# Shaping a minibinder against a Pseudomonas DUF3077 protein

The binder covers a largely hydrophobic, helical face of the target, a DUF3077 domain-containing protein from Pseudomonas. Charged residues border this face, and a loop closes one end. All structures and effects described here are model predictions, plausible but untested by experiment.

Target sequence: MTHPKNSNKPTVVQEALLTDGTPFHELSHREYESSLLEVRCGKPAKEALNLSSMLMGSALEIMASLTDEGMTTNHIYGVRFLIEASAALVDASVGPVEYGNRQGGAQ

Starting binder, 93 residues: MEKKIKFSKKNFKALLNLLEILIKADKIIVKYVEEGKLPYPKTVVKILRFLVEVFDPQLDDPDADVDIVDKLLEYIESDEDVKEIAKEIKKAS

Predicted starting complex, target first:
């Protein structure tokens, strides 16, 4: 708020939107850490969204290959994890995408 | 122990089609970000989390016969944002 005078640069090309930190894969116990994994904050949101697309594509290919044979419990755990990670990657991009070119800007 | 779970062909095809739709929605979000537009990816997150929940009954009881198509239709009918993203995907495809 108090440093507009040094920004005498022209209208800039928008900077990359950066991810929020987003934990996933929660543990059942409330008294300890609630999750083992997280999407790191400060990474390009575009890269997070592209990775999410690739993980969903992997889940699609795995499921498609098992249409006639069926899925074991391990197959389901793997596909579920890919989808869960994809959701976290998109979720980490909601804040930066919704608020545009500001990271942690004033409410 | 290693019991194979067979979804009906109807349910399995519905899951595959939904994943294809979500991949397209994700790519549309990326395109909007590249163009400097401000899309709202919350609906994609909602749908992905719904898909995670579809698998949970199968993990708890491998013999469970869950009607995924009925659950999906109820979800789509109950959420206006999901309906809207389906319309956007039809236009973009």
């Amino acid at each position: 708020m108090t440093h507009p005078k040094n920004s005498n640069k022209p209208t800039v090309v928008q900077e990359a939107l950066l991810t929020d930190g987003t934990p996933f894969h929660e543990l059942s116990h409330r008294e300890y850490e609630s999750s083992l994994l997280e999407v790191r904050c400060g990474k390009p949101a575009k890269e997070a969204l592209n990775l999410s697309s690739m993980l969903m594509g992997s889940a699609l290919e795995i499921m498609a290959s098992l249409t006639d044979e069926g899925m074991t419990t391990n197959h389901i755990y793997g596909v579920r994890f890919l989808i869960e990670a994809s959701a976290a990657l998109v979720d980490a991009s909601v804040g930066p995408v919704e608020y545009g070119n500001r990271q942690g800007g004033a409410q | 122990m290693e019991k194979k779970i067979k979804f009906s062909k109807k349910n399995f095809k519905a899951l595959l089609n939904l994943l294809e739709i979500l991949i397209k929605a994700d790519k549309i979000i990326v395109k909007y970000v590249e163009e400097g537009k401000l899309p709202y990816p919350k609906t994609v997150v909602k749908i992905l989390r719904f898909l995670v929940e579809v698998f949970d009954p199968q993990l708890d009881d491998p013999d469970a016969d869950v009607d995924i198509v009925d659950k999906l239709l109820e979800y789509i009918e109950s959420d206006e944002d999901v309906k809207e993203i389906a319309k956007e995907i039809k236009k973009a495809s």

Each mutant is built from the parent sequence, the best design so far, and compared with it. Swaps are always in the binder, and the residues they contact are the target's.

## Asp26→Trp, Leu48→Ile and Phe55→Met

Asp26 hydrogen-bonds to target Ser52 and Ser53, while Leu48 and Phe55 cover hydrophobic patches that share target Ile83. The predicted binding call is a large loss. No reliable bound arrangement emerges. Tryptophan may crowd the serines, but any of the swaps could be responsible.

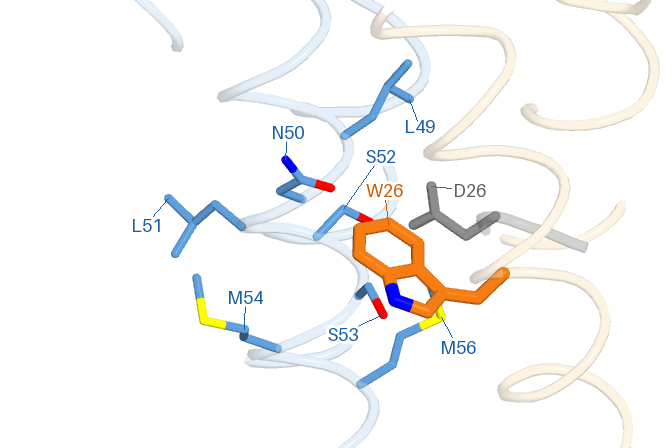
Asp26→Trp, overlaid on the parent's pose near target Ser52 and Ser53, with the old side chain gray, the new orange and target residues blue. Here and below, any dashes link polar atoms that lie close in one sampled model; only those that persist from model to model count as bonds in the text.

## Glu2→Leu, Ile5→Arg and Phe12→Lys

Glu2 grazes target Thr72, Ile5 pairs backbones with Met71, and Phe12 lies against Met63, Leu66, Thr67 and Met71. Compared with the parent sequence, the mutant gains predicted affinity and becomes the new parent.

Leu2 makes no lasting contact, Arg5 keeps the backbone pairing, and Lys12 hydrogen-bonds to the backbone of target Met63 and Leu66. Lysine suits exposed carbonyls at a helix end, though its contribution is not isolated.

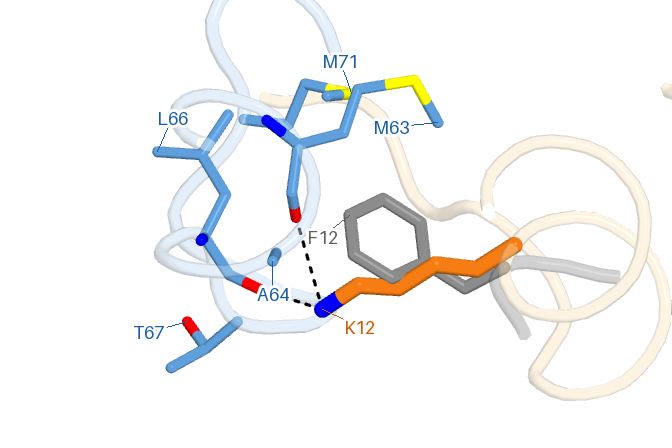
Phe12→Lys beside target Met63, Ala64 and Leu66.

## Arg5→Lys, Leu19→Val and Glu34→Asp

Arg5 pairs with target Met71, Leu19 touches Ala59 and Leu60, and Glu34 forms a salt bridge with Lys46. With these swaps, modelled binding appears diminished. The pairing and bridge survive, while Val19 trades target Ala59 for Met63. The shorter valine may fit less snugly.

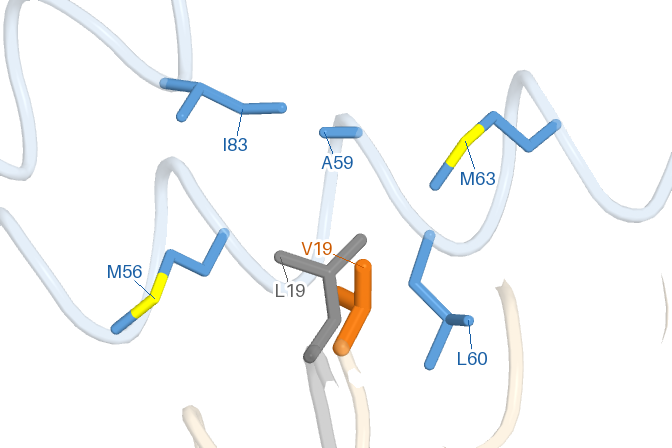
Leu19→Val among target Ala59, Leu60 and Met63.

## Leu2→Phe, Lys3→Ala and Lys37→Arg

Of these residues, only Lys3 steadily engages the target, hydrogen-bonding through its backbone to Thr73. After the swaps, the binder is expected to hold about as tightly as the parent sequence, which is retained. Ala3 only brushes Thr73 and the others stay free, suggesting that these positions are peripheral.

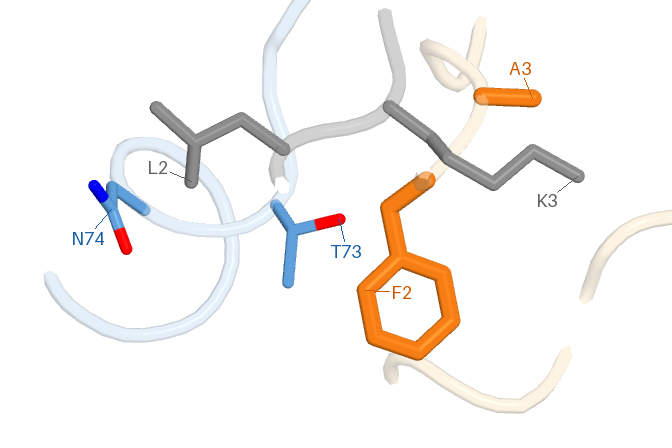
Lys3→Ala and Leu2→Phe near target Thr73 and Asn74.

## Arg5→Gln, Phe7→Ala and Phe55→His

Arg5 and Phe7 meet target Met71, and Phe55 sits among Met63, Val79, Arg80 and Ile83. This mutant enters as a large predicted regression. The model cannot place it with confidence, perhaps because giving up both phenylalanines removes too much hydrophobic surface.

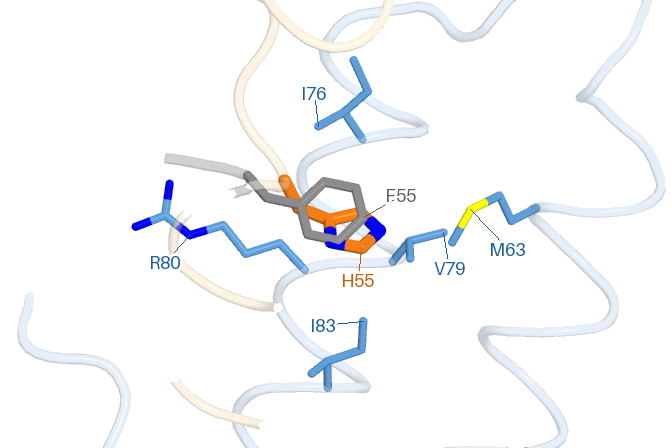
Phe55→His with target Met63, Val79, Arg80 and Ile83.

## Leu15→Ile, Lys42→Gln and Val52→Asp

Leu15 touches target Met63, Lys42 bridges to Glu98, and Val52 rests on Arg80, Ile83 and Glu84. The computed call is a loss of binding. Ile15 keeps its contact, but Gln42 loses the bridge and Asp52 brings negative charge near target Glu84. Both electrostatic changes plausibly hurt.

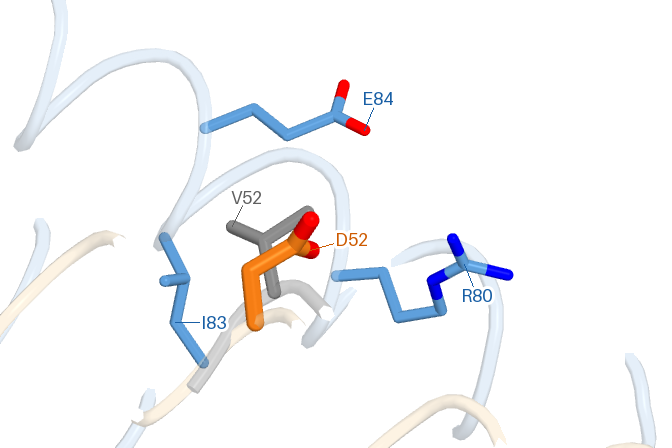
Val52→Asp beside target Arg80, Ile83 and Glu84.

## Lys12→Phe and Leu15→Ala

Lys12 bonds to the backbone of target Met63 and Leu66, and Leu15 leans on Met63. Relative to the parent sequence, predicted affinity falls sharply. Phe12 recovers most of its original packing, but Ala15 hardly reaches Met63. Since the starting design accommodates phenylalanine, the truncated leucine is the likelier cause.

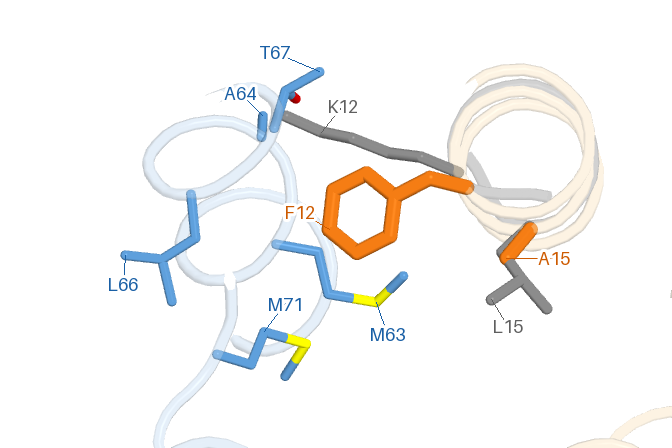
Lys12→Phe and Leu15→Ala around target Met63, Leu66 and Thr67.

## Val52→Lys and Phe55→Tyr

Both original residues pack against target Arg80 and Ile83. In the presence of these swaps, predicted binding appears greatly diminished. Lys52 approaches the like-charged target Arg80, and Tyr55 hydrogen-bonds to the Ile76 backbone but leaves Ile83. With opposite charges flanking it, position 52 probably does best uncharged.

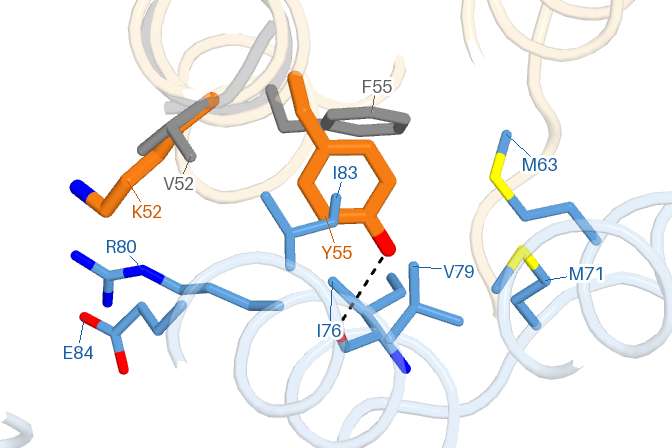
Phe55→Tyr and Val52→Lys near target Ile76, Arg80 and Glu84, with the parent overlaid on the mutant's pose.

## Glu34→Trp, Lys42→Asn and Arg49→Tyr

The original residues form salt bridges with target Lys46, Glu98 and Asp91, respectively. After the swaps, the modelled hold is far looser. Trp34 merely skims target Gln14, while Asn42 and Tyr49 hydrogen-bond to the former partners. Neutral bonds seem poor replacements for these charge pairs.

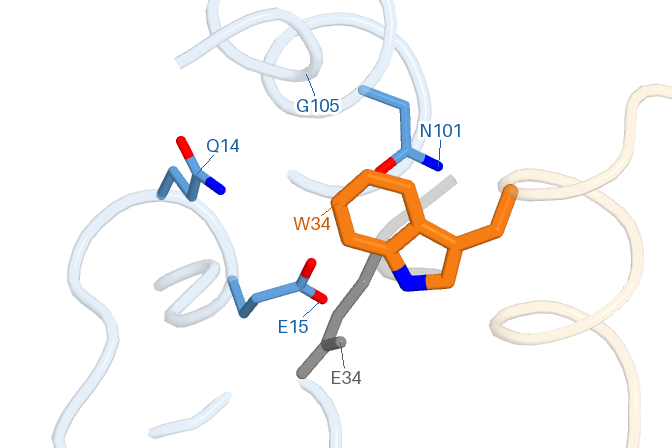
Glu34→Trp near target Gln14 and Asn101, with the parent overlaid on the mutant's pose.

## Lys12→Phe, Val45→Leu and Leu48→His

Lys12 bonds to the target backbone, Val45 touches Val90 and Asp91, and Leu48 spans Met56, Ile83, Ser86 and Ala87. The entry here is a predicted regression. Phe12 packs on target Met63 and Thr67, Leu45 adds Ala87, and His48 exchanges Ile83 for Val90. Burying a polar imidazole on this mostly nonpolar patch may be costly.

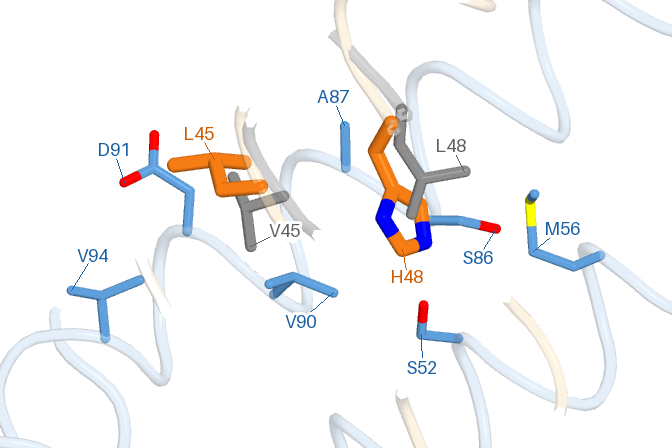
Leu48→His and Val45→Leu with target Met56, Ala87 and Val90.

## Lys12→Phe, Val33→Leu and Val45→Leu

Lys12 and Val45 start as before, and Val33 touches target Leu17, Lys46 and Val97. The predicted call is a gain, and this mutant becomes the parent sequence.

Phe12 covers target Met63, Leu66, Thr67 and Met71, Leu33 keeps Leu17 and Val97, and Leu45 reaches Ala87. Larger hydrophobic side chains may fill the interface better. The preceding mutant shares two of these swaps, so the difference lies in retaining Leu48, introducing Leu33, or both.

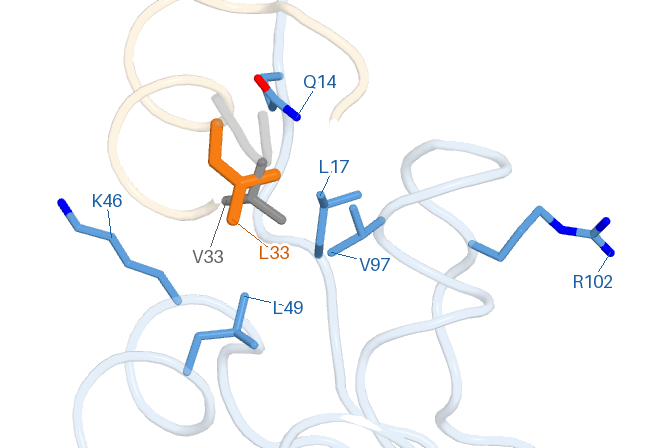
Val33→Leu among target Leu17, Lys46 and Val97.

## Phe7→Ile, Leu19→Met and Val30→Asn

Phe7 touches target Met71, Leu19 meets Ala59 and Leu60, and Val30 rests on Lys46, Leu49 and Asn50. Against the parent sequence, the mutant loses computed affinity. Ile7 takes over the Met71 pairing from binder Arg5, Met19 adds target Met63, and Asn30 trades its packing for a bond to Ser53. The shifted pairing or lost packing could explain the decline.

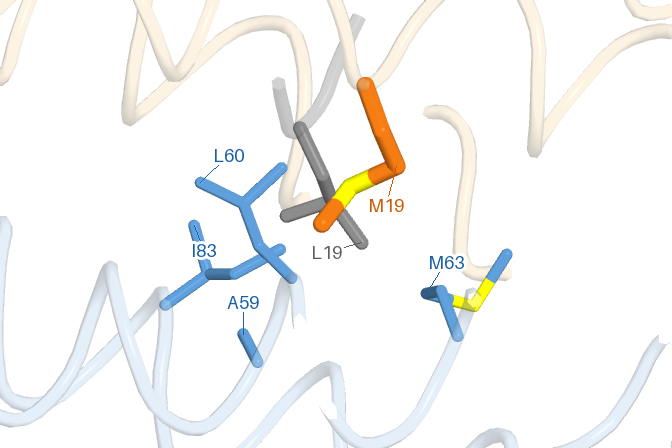
Leu19→Met near target Ala59, Leu60 and Met63, with the parent overlaid on the mutant's pose.

## Leu19→Arg, Leu33→Thr and Lys42→Met

The leucines cover hydrophobic spots at target Leu60 and Val97, and Lys42 bridges to Glu98. With these swaps, modelled binding appears severely diminished. No dependable docking is found. A buried charge at position 19 is a likely cause, though the other swaps also give up complementary chemistry.

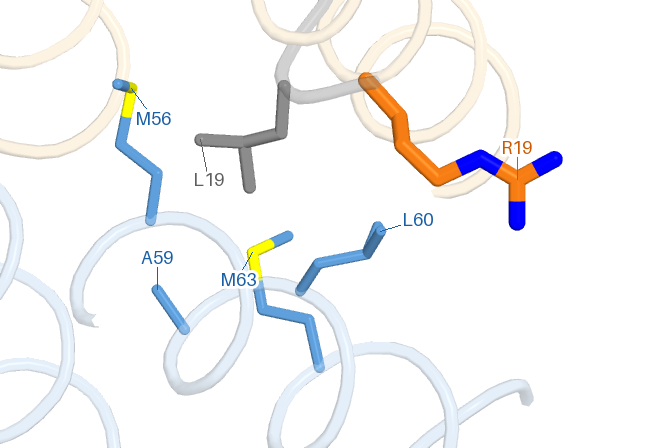
Leu19→Arg, overlaid on the parent's pose near target Ala59, Leu60 and Met63.

## Leu45→Phe and Phe55→Tyr

Leu45 touches target Ala87 and Asp91, and Phe55 occupies the pocket around Met63, Val79 and Ile83. After these swaps, the binder is predicted to hold much more loosely. Phe45 loses Ala87, Tyr55 again bonds to the Ile76 backbone, and the bridges to target Asp91 and Glu98 disappear. The added bulk may displace the binder's second helix.

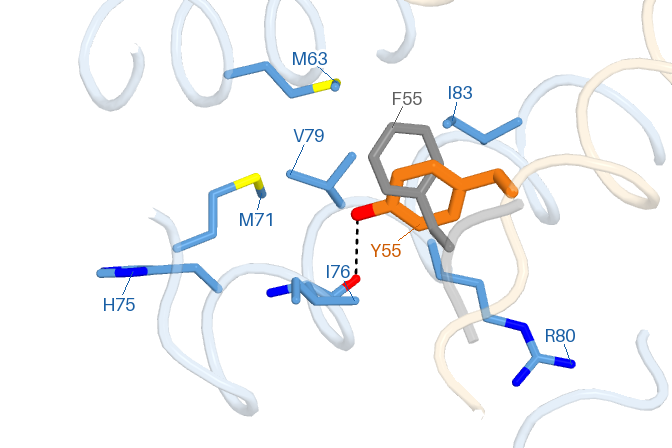
Phe55→Tyr among target Met63, Ile76, Val79 and Ile83.

## Leu16→Phe, Val30→Ile and Leu48→His

Leu16 touches target Leu60 and Met63, Val30 lies by Leu49, and Leu48 meets Met56, Ser86 and Ala87. The mutant registers as a predicted regression. Phe16 leaves target Leu60, Ile30 still touches Leu49, and His48 leaves Met56. Histidine again accompanies a loss, consistent with a nonpolar preference at position 48.

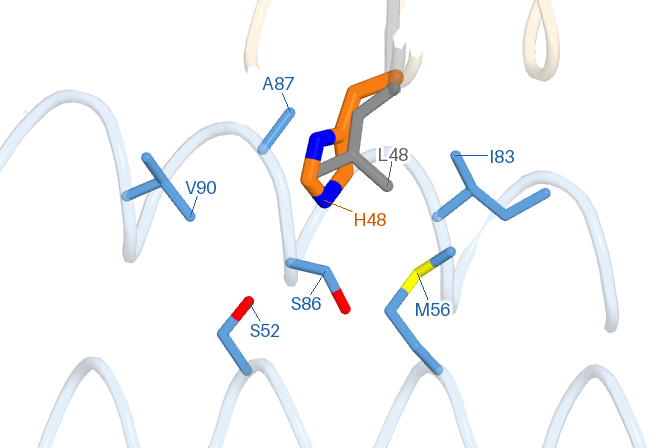
Leu48→His beside target Met56, Ile83, Ser86 and Ala87.

## Lys4→Asp, Leu22→Ala and Val30→Ile

Lys4 touches target Thr72, Leu22 covers Met56, and Val30 meets Lys46, Leu49 and Asn50. The modelled binding call is a loss. Asp4 and Ile30 preserve their contacts, but Ala22 scarcely reaches Met56, and binder Asp26 loses its bond to target Ser52. Uncovering the methionine is a plausible cost.

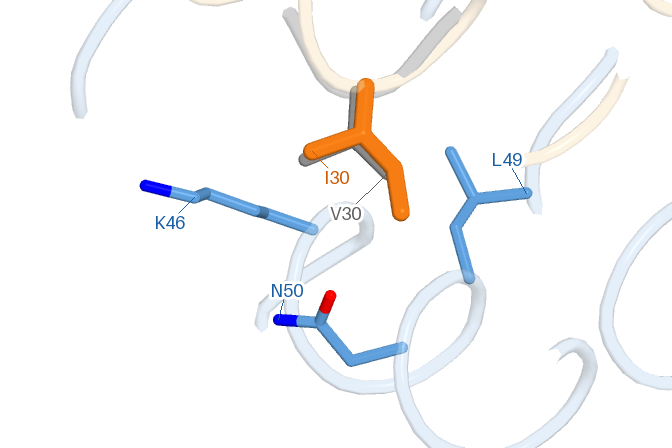
Val30→Ile with target Lys46, Leu49 and Asn50.

## Lys4→Asn and Pro39→Ala

Lys4 rests on target Thr72 and Pro39 on Val97. Compared with the parent sequence, this mutant gains predicted affinity and replaces it.

Asn4 hydrogen-bonds to the backbone of target Glu69 and packs on Met71 and Thr72. Ala39 forms a backbone hydrogen bond to target Asn101, perhaps helped by the freedom that comes with removing proline's ring. Either end of the interface could supply the gain.

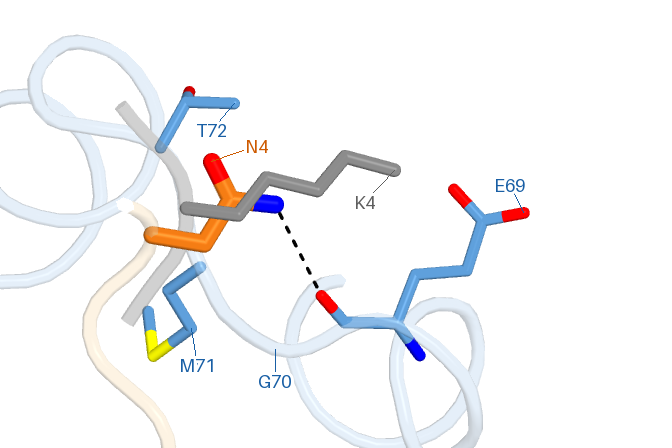
Lys4→Asn beside target Glu69, Met71 and Thr72.

## Phe12→Val, Leu19→Trp and Leu51→Ile

Phe12 touches target Met63 and Thr67, Leu19 meets Leu60, and Leu51 meets Ile83. In the presence of these swaps, predicted binding appears much weaker. Ile51 keeps its contact and Trp19 spreads from target Met56 to Ile83, but Val12 loses Met63 and binder Asn4 leaves the target loop. Tryptophan may wedge the partners apart despite touching more residues.

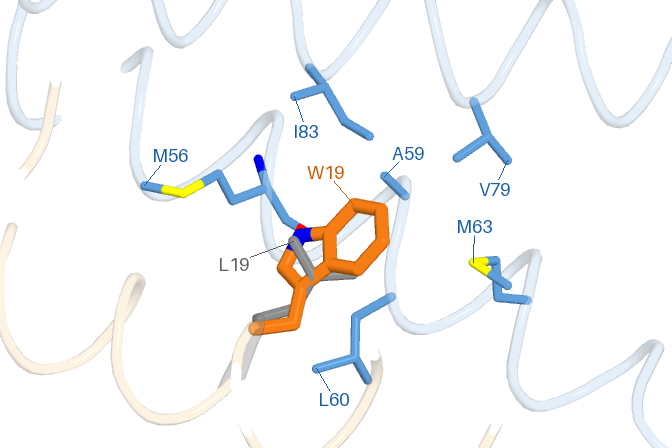
Leu19→Trp among target Met56, Leu60, Met63 and Ile83.

## Phe7→Val, Ile29→Met and Glu53→Lys

Phe7 grazes target Met71, Ile29 grazes Leu49, and Glu53 has no steady partner. After the swaps, the expected hold is far looser. Met29 packs on Leu49, Val7 and Lys53 stay free, and binder Asn4 loses its loop contacts. These contacts do not fully explain so large a drop.

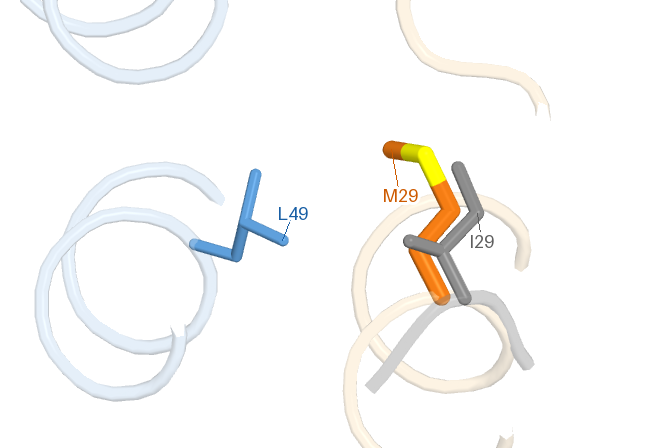
Ile29→Met beside target Leu49.

## What the target asks of a binder

The best design overall carries Glu2→Leu, Lys4→Asn, Ile5→Arg, Val33→Leu, Pro39→Ala and Val45→Leu, with Phe12 restored. It has a confidently modelled interface and is predicted to bind far better than the starting design.

Its sequence: MLKNRKFSKKNFKALLNLLEILIKADKIIVKYLEEGKLAYPKTVLKILRFLVEVFDPQLDDPDADVDIVDKLLEYIESDEDVKEIAKEIKKAS

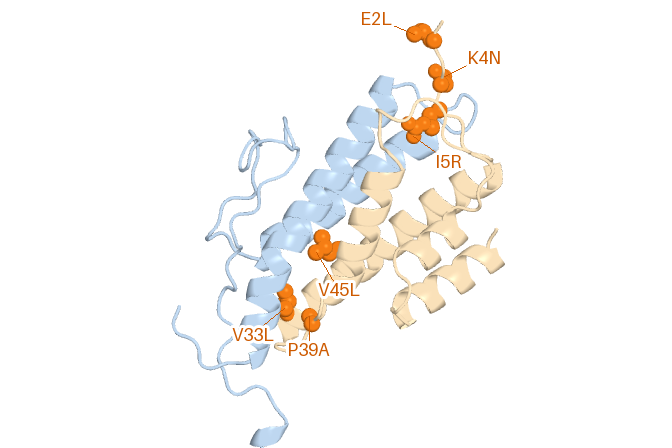
The final complex, with the target pale blue, the binder pale orange and side chains that differ from the start as orange spheres.

Because the swaps come in groups, preferences at single positions remain inferences. The predictions favor a hydrophobic center of well-matched size: binder leucines 15, 16, 19 and 22 over target Met56, Leu60 and Met63, with Leu45, Leu48, Val52 and Phe55 along the helix bearing target Ile83 and Ala87. Binder position 12 accommodates phenylalanine or lysine.

Around this center, they favor polar partners: binder Asp26 for target Ser52 and Ser53, Glu34 for Lys46, and Arg49 for Asp91. Hydrogen bonds involving the backbone secure the ends, from binder positions 4 and 5 to target Glu69 and Met71, and from position 39 to Asn101.

The predictions disfavor alanine at binder positions 15 and 22, charge at 52, histidine at 48, and the loss of several salt bridges together. Every mutant that replaces Leu19 or Phe55 fares worse, so both are best kept.